# Pairing a minibinder with the strand edge of a CAP domain

An exposed β-strand offers backbone hydrogen bonds that water already satisfies, so a binder must replace that water while fitting its side chains to the surrounding polar and nonpolar surface. Here the strand belongs to a CAP domain-containing protein, and the binder has 66 residues. All structures and outcomes below are computed predictions, unverified by experiment.

Target sequence: MKTIPCNLLLAAAGAMLLASCGPQLETSTVMMSSGPVSKTDGSLAGNIHAQVNTYRASKGKSALPRHEGLDRMAQQHSEFMRRNRGKFGGASGNLTHYGFEERALNAQHNMSMSNVAENVATCSGSYGSAANTLMGAWKGSSSHEKNIRGQWNATGIGVVVDADGTVFATQLFASENHSPMAMTERMRHF

Starting binder: QNEPRTTPVKIDSISRNRIPGVFDEQGRPKYRIRPRFVLFRVTFEPDGSEPTYEPLETRKSERIVN

Co-folded model of the target and the binder:
């Protein structure tokens, strides 16, 4: 006899008057959790995010949280590259930064993040550990590695795998930091 | 799995940075955009040792925008 409900009357009184909002909120929460199945599987984007933060910690930098807006833009850009693969000129035939200025302005306008950088990557053939491969390549380039260890507040990662196993990845980095020293330096140059 | 495997990996980075003290005629700030491309040959050894990353091509450019 251990499960006597403790004083049901109190819960009933509050719930009855305005609880209609409460159940609605819980239903909305359930609707929010009805998102894509990909959140229940291991994903390349999640793996890249973890490796970026591990690398950042090794360089004395704070972990970067993912931002939903940055994730959305990064995913959209990876899909754009996949959809148009082979159509970008020169040696970069599968990669582009097309639309980067629009992504940067979006971060500035909608997220108050005025500093933005972007890393993109693609690999073809075997990708049994594609996240490791892409991270190794990004760390092996000074400009990409500089973006990874930069002073940021948030990141977004989007990854797509094409039918033949080719991987396209985009990572955005953004910060809201408008250092007073950067403002002062600008004034000195005038 | 008893022989090395190679694969091409392409990466590109870009940043948009405020140029200190530089403005257009309307007083709007100017920014530097710096894309950087690398093509790697990545070699995986069958013994699971660290892959090697050989740069085959690099490209750099720069432009200034508002």
């Amino acid at each position: 006899m251990k499960t006597i409900p403790c004083n049901l009357l109190l819960a009933a009184a509050g719930a009855m008057l305005l609880a209609s909002c409460g159940p609605q909120l819980e239903t909305s929460t359930v609707m929010m959790s009805s998102g894509p199945v990909s959140k229940t599987d291991g994903s390349l984007a999640g793996n890249i995010h973890a490796q970026v933060n591990t690398y950042r910690a090794s360089k004395g930098k704070s972990a970067l949280p993912r931002h939903e807006g940055l994730d959305r833009m990064a995913q959209q850009h990876s899909e754009f590259m996949r959809r148009n693969r082979g159509k970008f000129g020169g040696a970069s035939g599968n990669l582009t930064h097309y639309g980067f200025e629009e992504r940067a302005l979006n971060a500035q306008h909608n997220m108050s993040m005025s500093n933005v950088a972007e890393n993109v990557a693609t690999c073809s053939g075997s990708y049994g550990s594609a996240a490791n491969t892409l991270m190794g390549a990004w760390k092996g380039s000074s400009s990409h590695e500089k973006n990874i260890r930069g002073q940021w507040n948030a990141t977004g990662i989007g990854v797509v795998v094409d039918a033949d196993g080719t991987v396209f990845a985009t990572q955005l980095f953004a910060s809201e930091n408008h250092s007073p020293m950067a403002m002062t330096e600008r004034m000195r140059h005038f | 799995q008893n022989e090395p495997r190679t694969t091409p990996v392409k990466i590109d980075s870009i940043s948009r940075n405020r140029i200190p003290g530089v403005f257009d005629e309307q007083g709007r700030p100017k920014y530097r955009i710096r894309p950087r491309f690398v093509l790697f040959r990545v070699t995986f050894e069958p013994d699971g040792s660290e892959p090697t990353y050989e740069p085959l091509e690099t490209r750099k450019s720069e432009r200034i925008v508002n």

At the start, binder K10, D12, I14 and R16, on strand 1, pair backbone to backbone with target T122, V120, E118 and V116. Each mutant is made from, and compared with, the best design so far, called the template.

## The flanks of the paired strand

R36Q replaces a strand 2 arginine that rests against target S143. Predicted binding is about unchanged, and the template stays. Q36 keeps the contact and adds a hydrogen bond to S143, which may only repay the cost of shedding water.

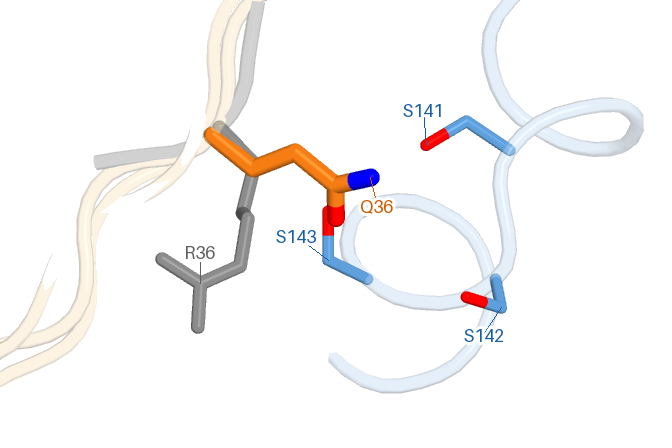
R36Q beside target S141, S142 and S143, with the old side chain gray, the new one orange and target residues blue. Only one of the repeated predictions is pictured each time, with dashes for its possible hydrogen bonds; the discussion ignores those that don't recur across predictions.

F37L removes a strand 2 ring that lies against target loop residues A91 and S92. The computed effect on binding is strongly unfavorable, and the mutant is dropped. L37 finds no lasting contact, the pose shifts, and the binder loses its S13 hydrogen bond to target S143 and its I14 packing with target E118. The ring probably braces the binder against the loop.

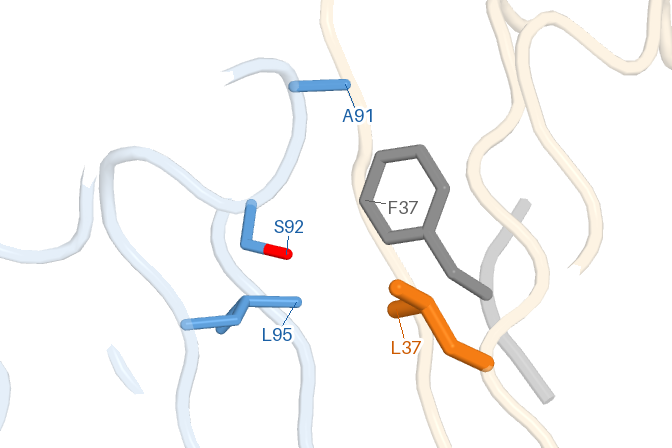
F37L with target A91, S92 and L95.

N17I alters a strand 1 asparagine with no stable target partner. Per the model, binding moves neither up nor down, so the template keeps N17. The isoleucine meets target N115 and W152, but binder I14 loses its packing with target E118, perhaps cancelling the gain.

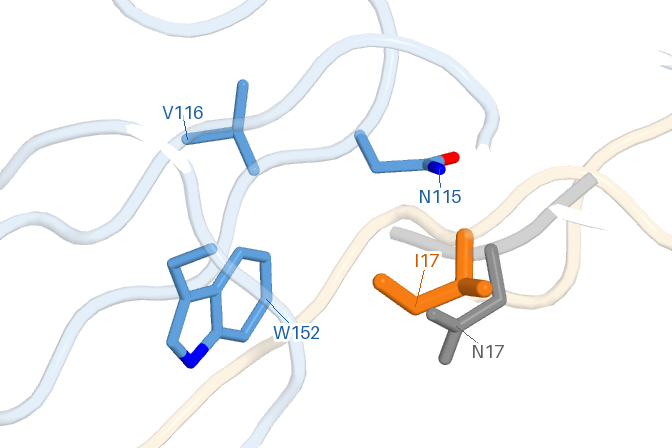
N17I with target N115, V116 and W152, the old binder overlaid on the new pose.

## Strand 2 near target T133 and H97

F44I puts a branched aliphatic chain in place of a ring that only grazes target T133. The change seems to hurt predicted binding and is not kept. I44 contacts target Y127 and binder Y31 gains a hydrogen bond to target Q108, while binder S13 and I14 lose the same contacts as with F37L. These distant changes suggest that the ring helps position the sheet.

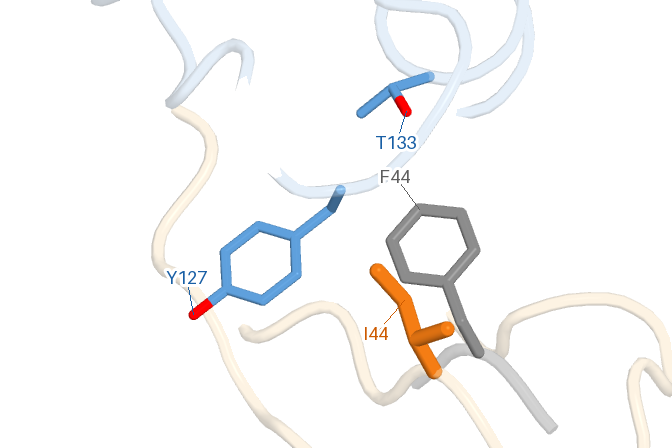
F44I with target Y127 and T133.

F44L tries leucine for the same ring at the edge of target T133. Predicted binding is sharply reduced, and F44 stays. The model cannot place this mutant reliably, so contacts offer no explanation.

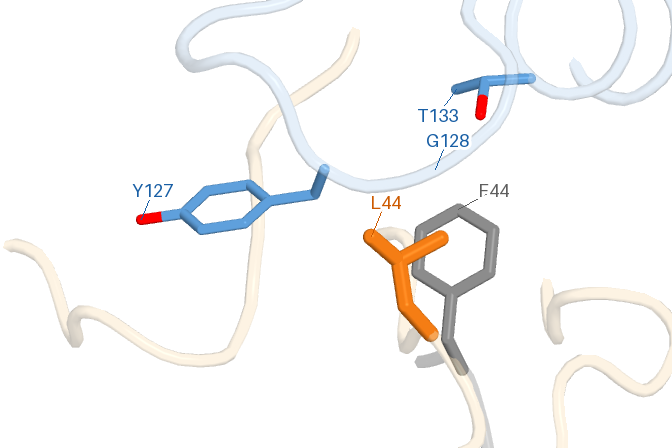
F44L with target Y127, G128 and T133.

P35Q replaces a strand 2 proline that has no persistent contact with the target. The modelled effect on binding is favorable, and this mutant becomes the template. Q35 lies against target H97, binder R36 hydrogen-bonds to target S142, and binder Y53 bonds to the backbone of target T133, although I14 loses its packing with target E118. Proline restricts the backbone and lacks an amide hydrogen, so its removal may help the sheet settle, alongside whatever glutamine adds.

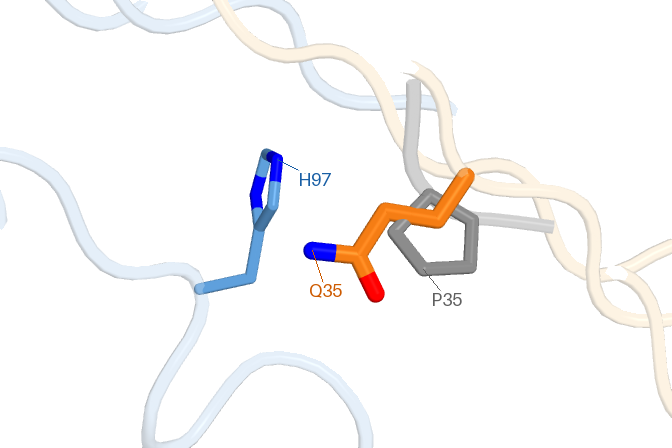
P35Q with target H97.

## Side-chain packing along the sheet

K10Y changes a strand 1 lysine that touches target L95 and T122. Modelled binding barely moves, and K10 is retained. Tyrosine preserves those contacts and the backbone pairing while spreading onto target A91 and S92. Binder F37 loses S92, so the rings may simply compete for that surface.

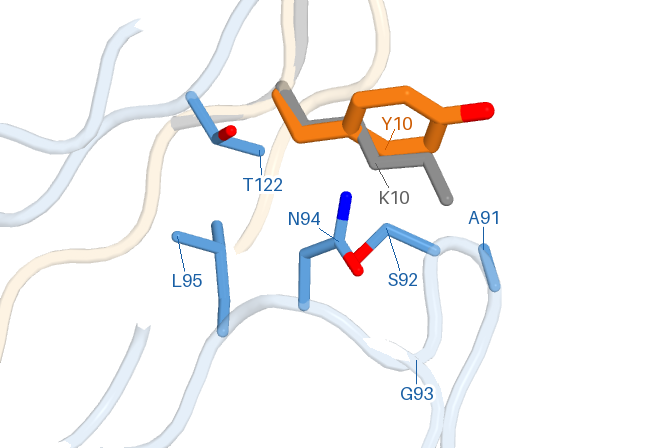
K10Y with target A91 through L95 and T122.

I11M alters a strand 1 residue seated among target A121, A137, W138 and H144. The substitution appears to weaken predicted binding and is set aside. Methionine touches the same residues, but hydrogen bonds from binder S13 to target H144 and binder Y53 to target T133 disappear. This largely nonpolar pocket probably suits a compact, β-branched side chain better than a longer, flexible one.

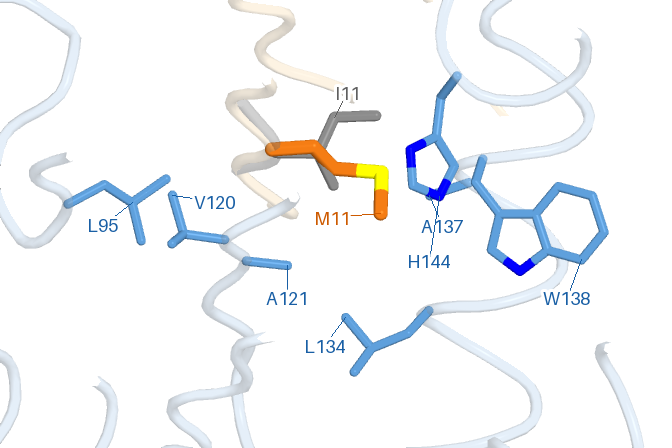
I11M among target residues including A121, A137, W138 and H144.

F44L returns on the P35Q template, where the ring contacts both target Y127 and T133. Computed binding is reduced, and the template stands. Leucine keeps Y127 but misses T133, and binder Y53 loses its bond there too. Together with F44I, this suggests that the position needs the ring's size or shape as well as hydrophobicity.

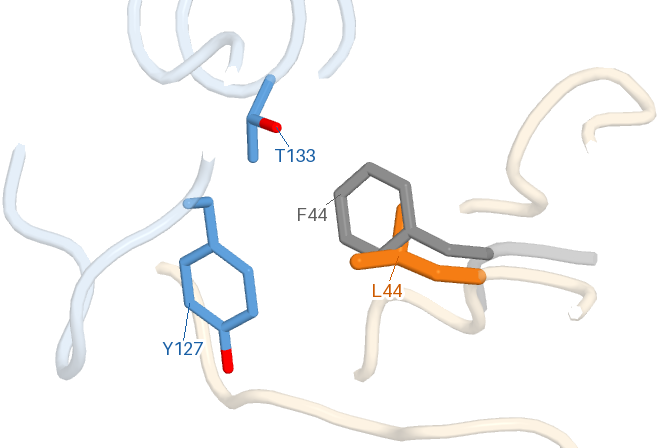
F44L with target Y127 and T133.

N17I is also repeated, with the asparagine now just brushing target N115. Its predicted effect on binding is favorable, making N17I/P35Q the template. I17 again meets target N115 and W152, whose indole suits a nonpolar partner, and nothing is lost elsewhere. The I14 packing sacrificed earlier is already absent after P35Q, which may explain the different result.

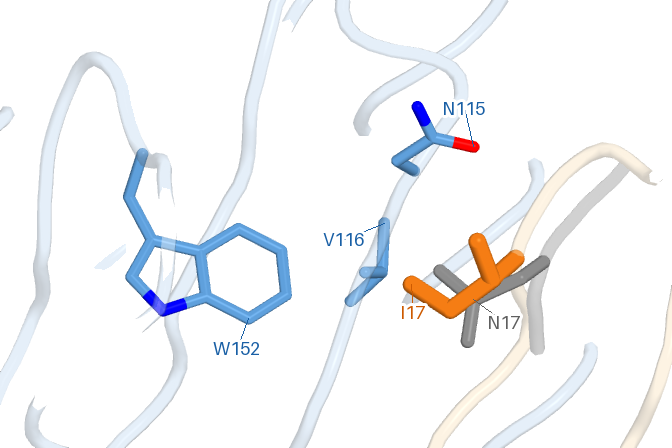
N17I with target N115, V116 and W152.

## The target's histidines and serine patch

D12S removes the charge from a strand 1 residue that hydrogen-bonds to target H97 and, through its backbone, to H97, H144 and V120. In the model, binding holds level, and D12 stays. Serine gives up the backbone bond to H97 but keeps the rest, suggesting that negative charge is dispensable here.

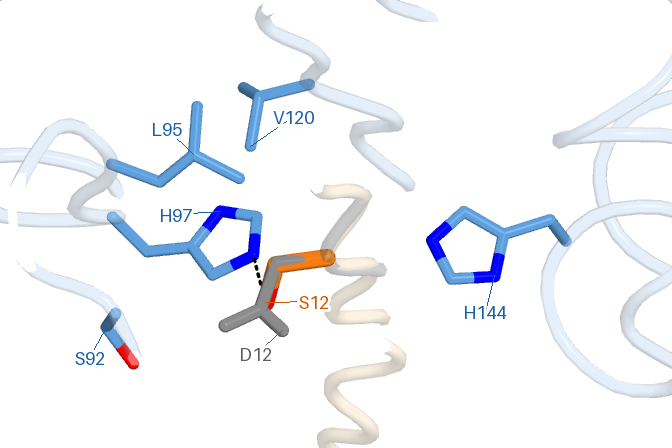
D12S with target S92, L95, H97, V120 and H144.

R36Q now replaces an arginine that bonds to target S142 and leans on S143. The change seems to help predicted binding, and the template becomes N17I/P35Q/R36Q. Q36 hydrogen-bonds to target S141, S142 and S143, including the S143 backbone. Binder S13 trades its bond to S143 for packing, and binder R16 loses a bond to target Q108. An amide both donates and accepts hydrogen bonds, which suits clustered hydroxyls, and the earlier substitutions may position it to do so.

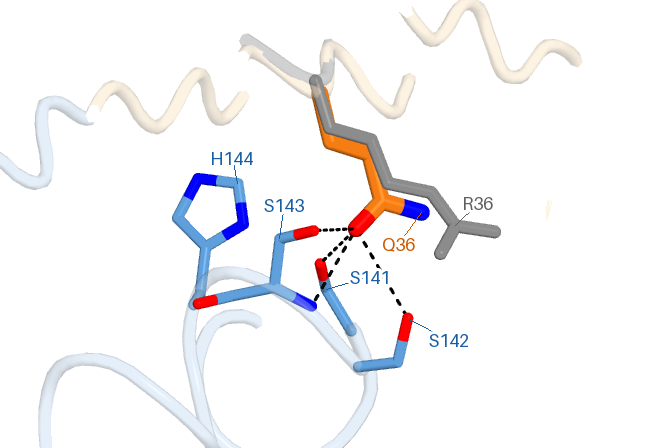
R36Q with target S141, S142, S143 and H144.

S13A strips the hydroxyl from a strand 1 serine nestled against target S143 and H144. Binding is predicted to be essentially unchanged, and the template keeps serine. Alanine preserves the packing and the backbone bonds to target H97 and H144, so the hydroxyl probably adds little in this template.

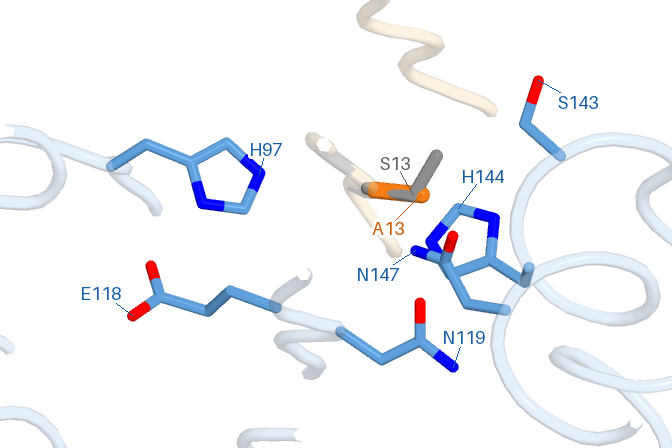
S13A among target residues including H97, S143 and H144.

I14S shrinks a strand 1 side chain that, in this template, touches target H97, F100 and E118. The computed effect on binding is roughly null, and I14 remains. Serine retains F100 and the backbone bonds to target E118 and N147, while nearby hydrogen bonds rearrange, including a new one from binder D12 to target T96. That adjustment may offset the lost packing.

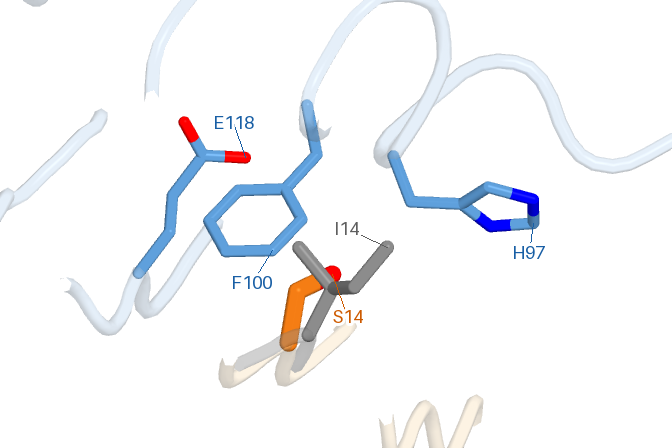
I14S with target H97, F100 and E118.

## The rim near target C123 and A91

V9H puts an imidazole in place of a strand 1 valine that sits against target C123. Per the model, binding moves steeply downward, and the mutant is discarded. Histidine keeps C123 and reaches target T133 and A137, but binder Y53 loses its bond to T133 and binder S13 its packing with target S143. The larger, polar ring may crowd this region or be buried without suitable partners.

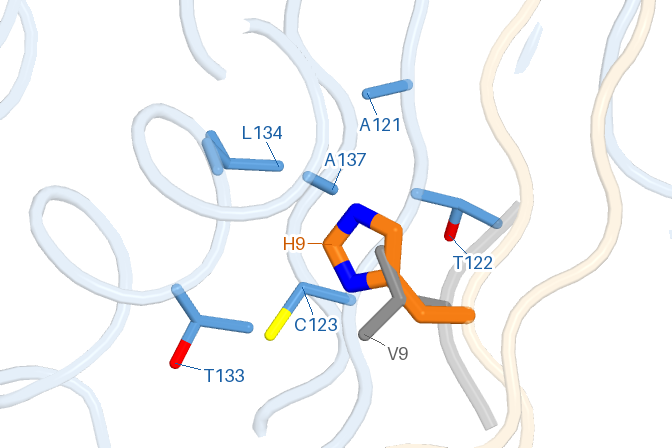
V9H among target residues including C123, T133 and A137.

E57K reverses the charge of a strand 3 residue that only skims target A91. The change seems to do nothing to predicted binding and is not carried forward. Lysine is equally peripheral, so its charge probably faces mostly solvent.

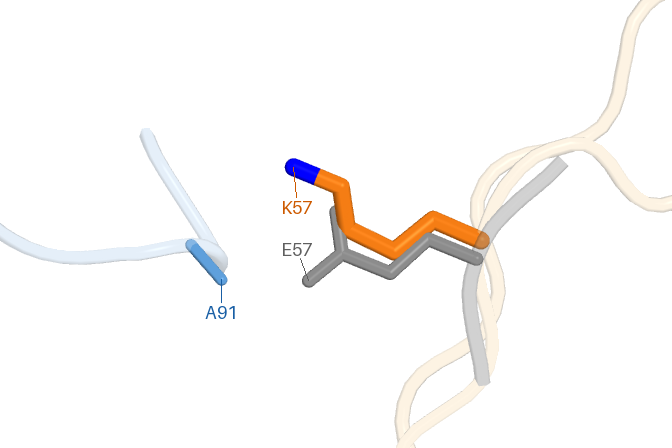
E57K with target A91.

## The whole interface

The best design is N17I/P35Q/R36Q, predicted to bind far better than the start, with a confidently modelled interface.

Final binder: QNEPRTTPVKIDSISRIRIPGVFDEQGRPKYRIRQQFVLFRVTFEPDGSEPTYEPLETRKSERIVN

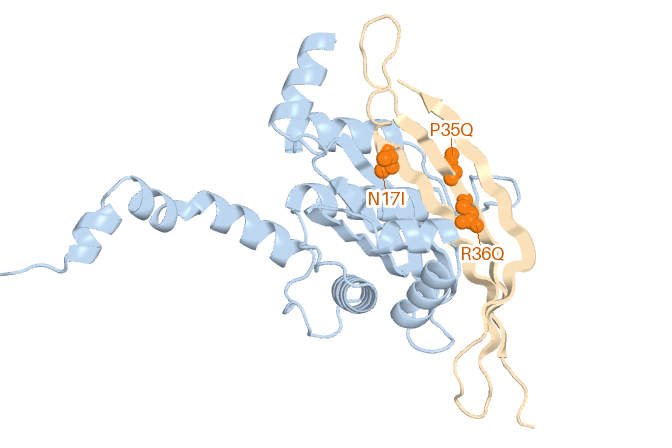
The final complex, with the target pale blue, the binder pale orange and side chains that differ from the start as orange spheres.

The predictions favor a binder strand paired with target V116 through T122, with valine at binder position 9 and isoleucine at 11 in the pocket by target W138. They also favor phenylalanine at binder positions 37 and 44. Glutamine is preferred to proline at 35, beside target H97. With that in place, isoleucine at 17 helps against target W152, and with both present, glutamine at 36 suits the target's serine patch.

Binder positions 10, 12, 13 and 14 each tolerate the substitution tried, with strand pairing intact, and position 57 accepts either charge. The model argues against histidine at 9, methionine at 11, and aliphatic replacements for the rings at 37 and 44, even where the new side chain reaches additional target residues.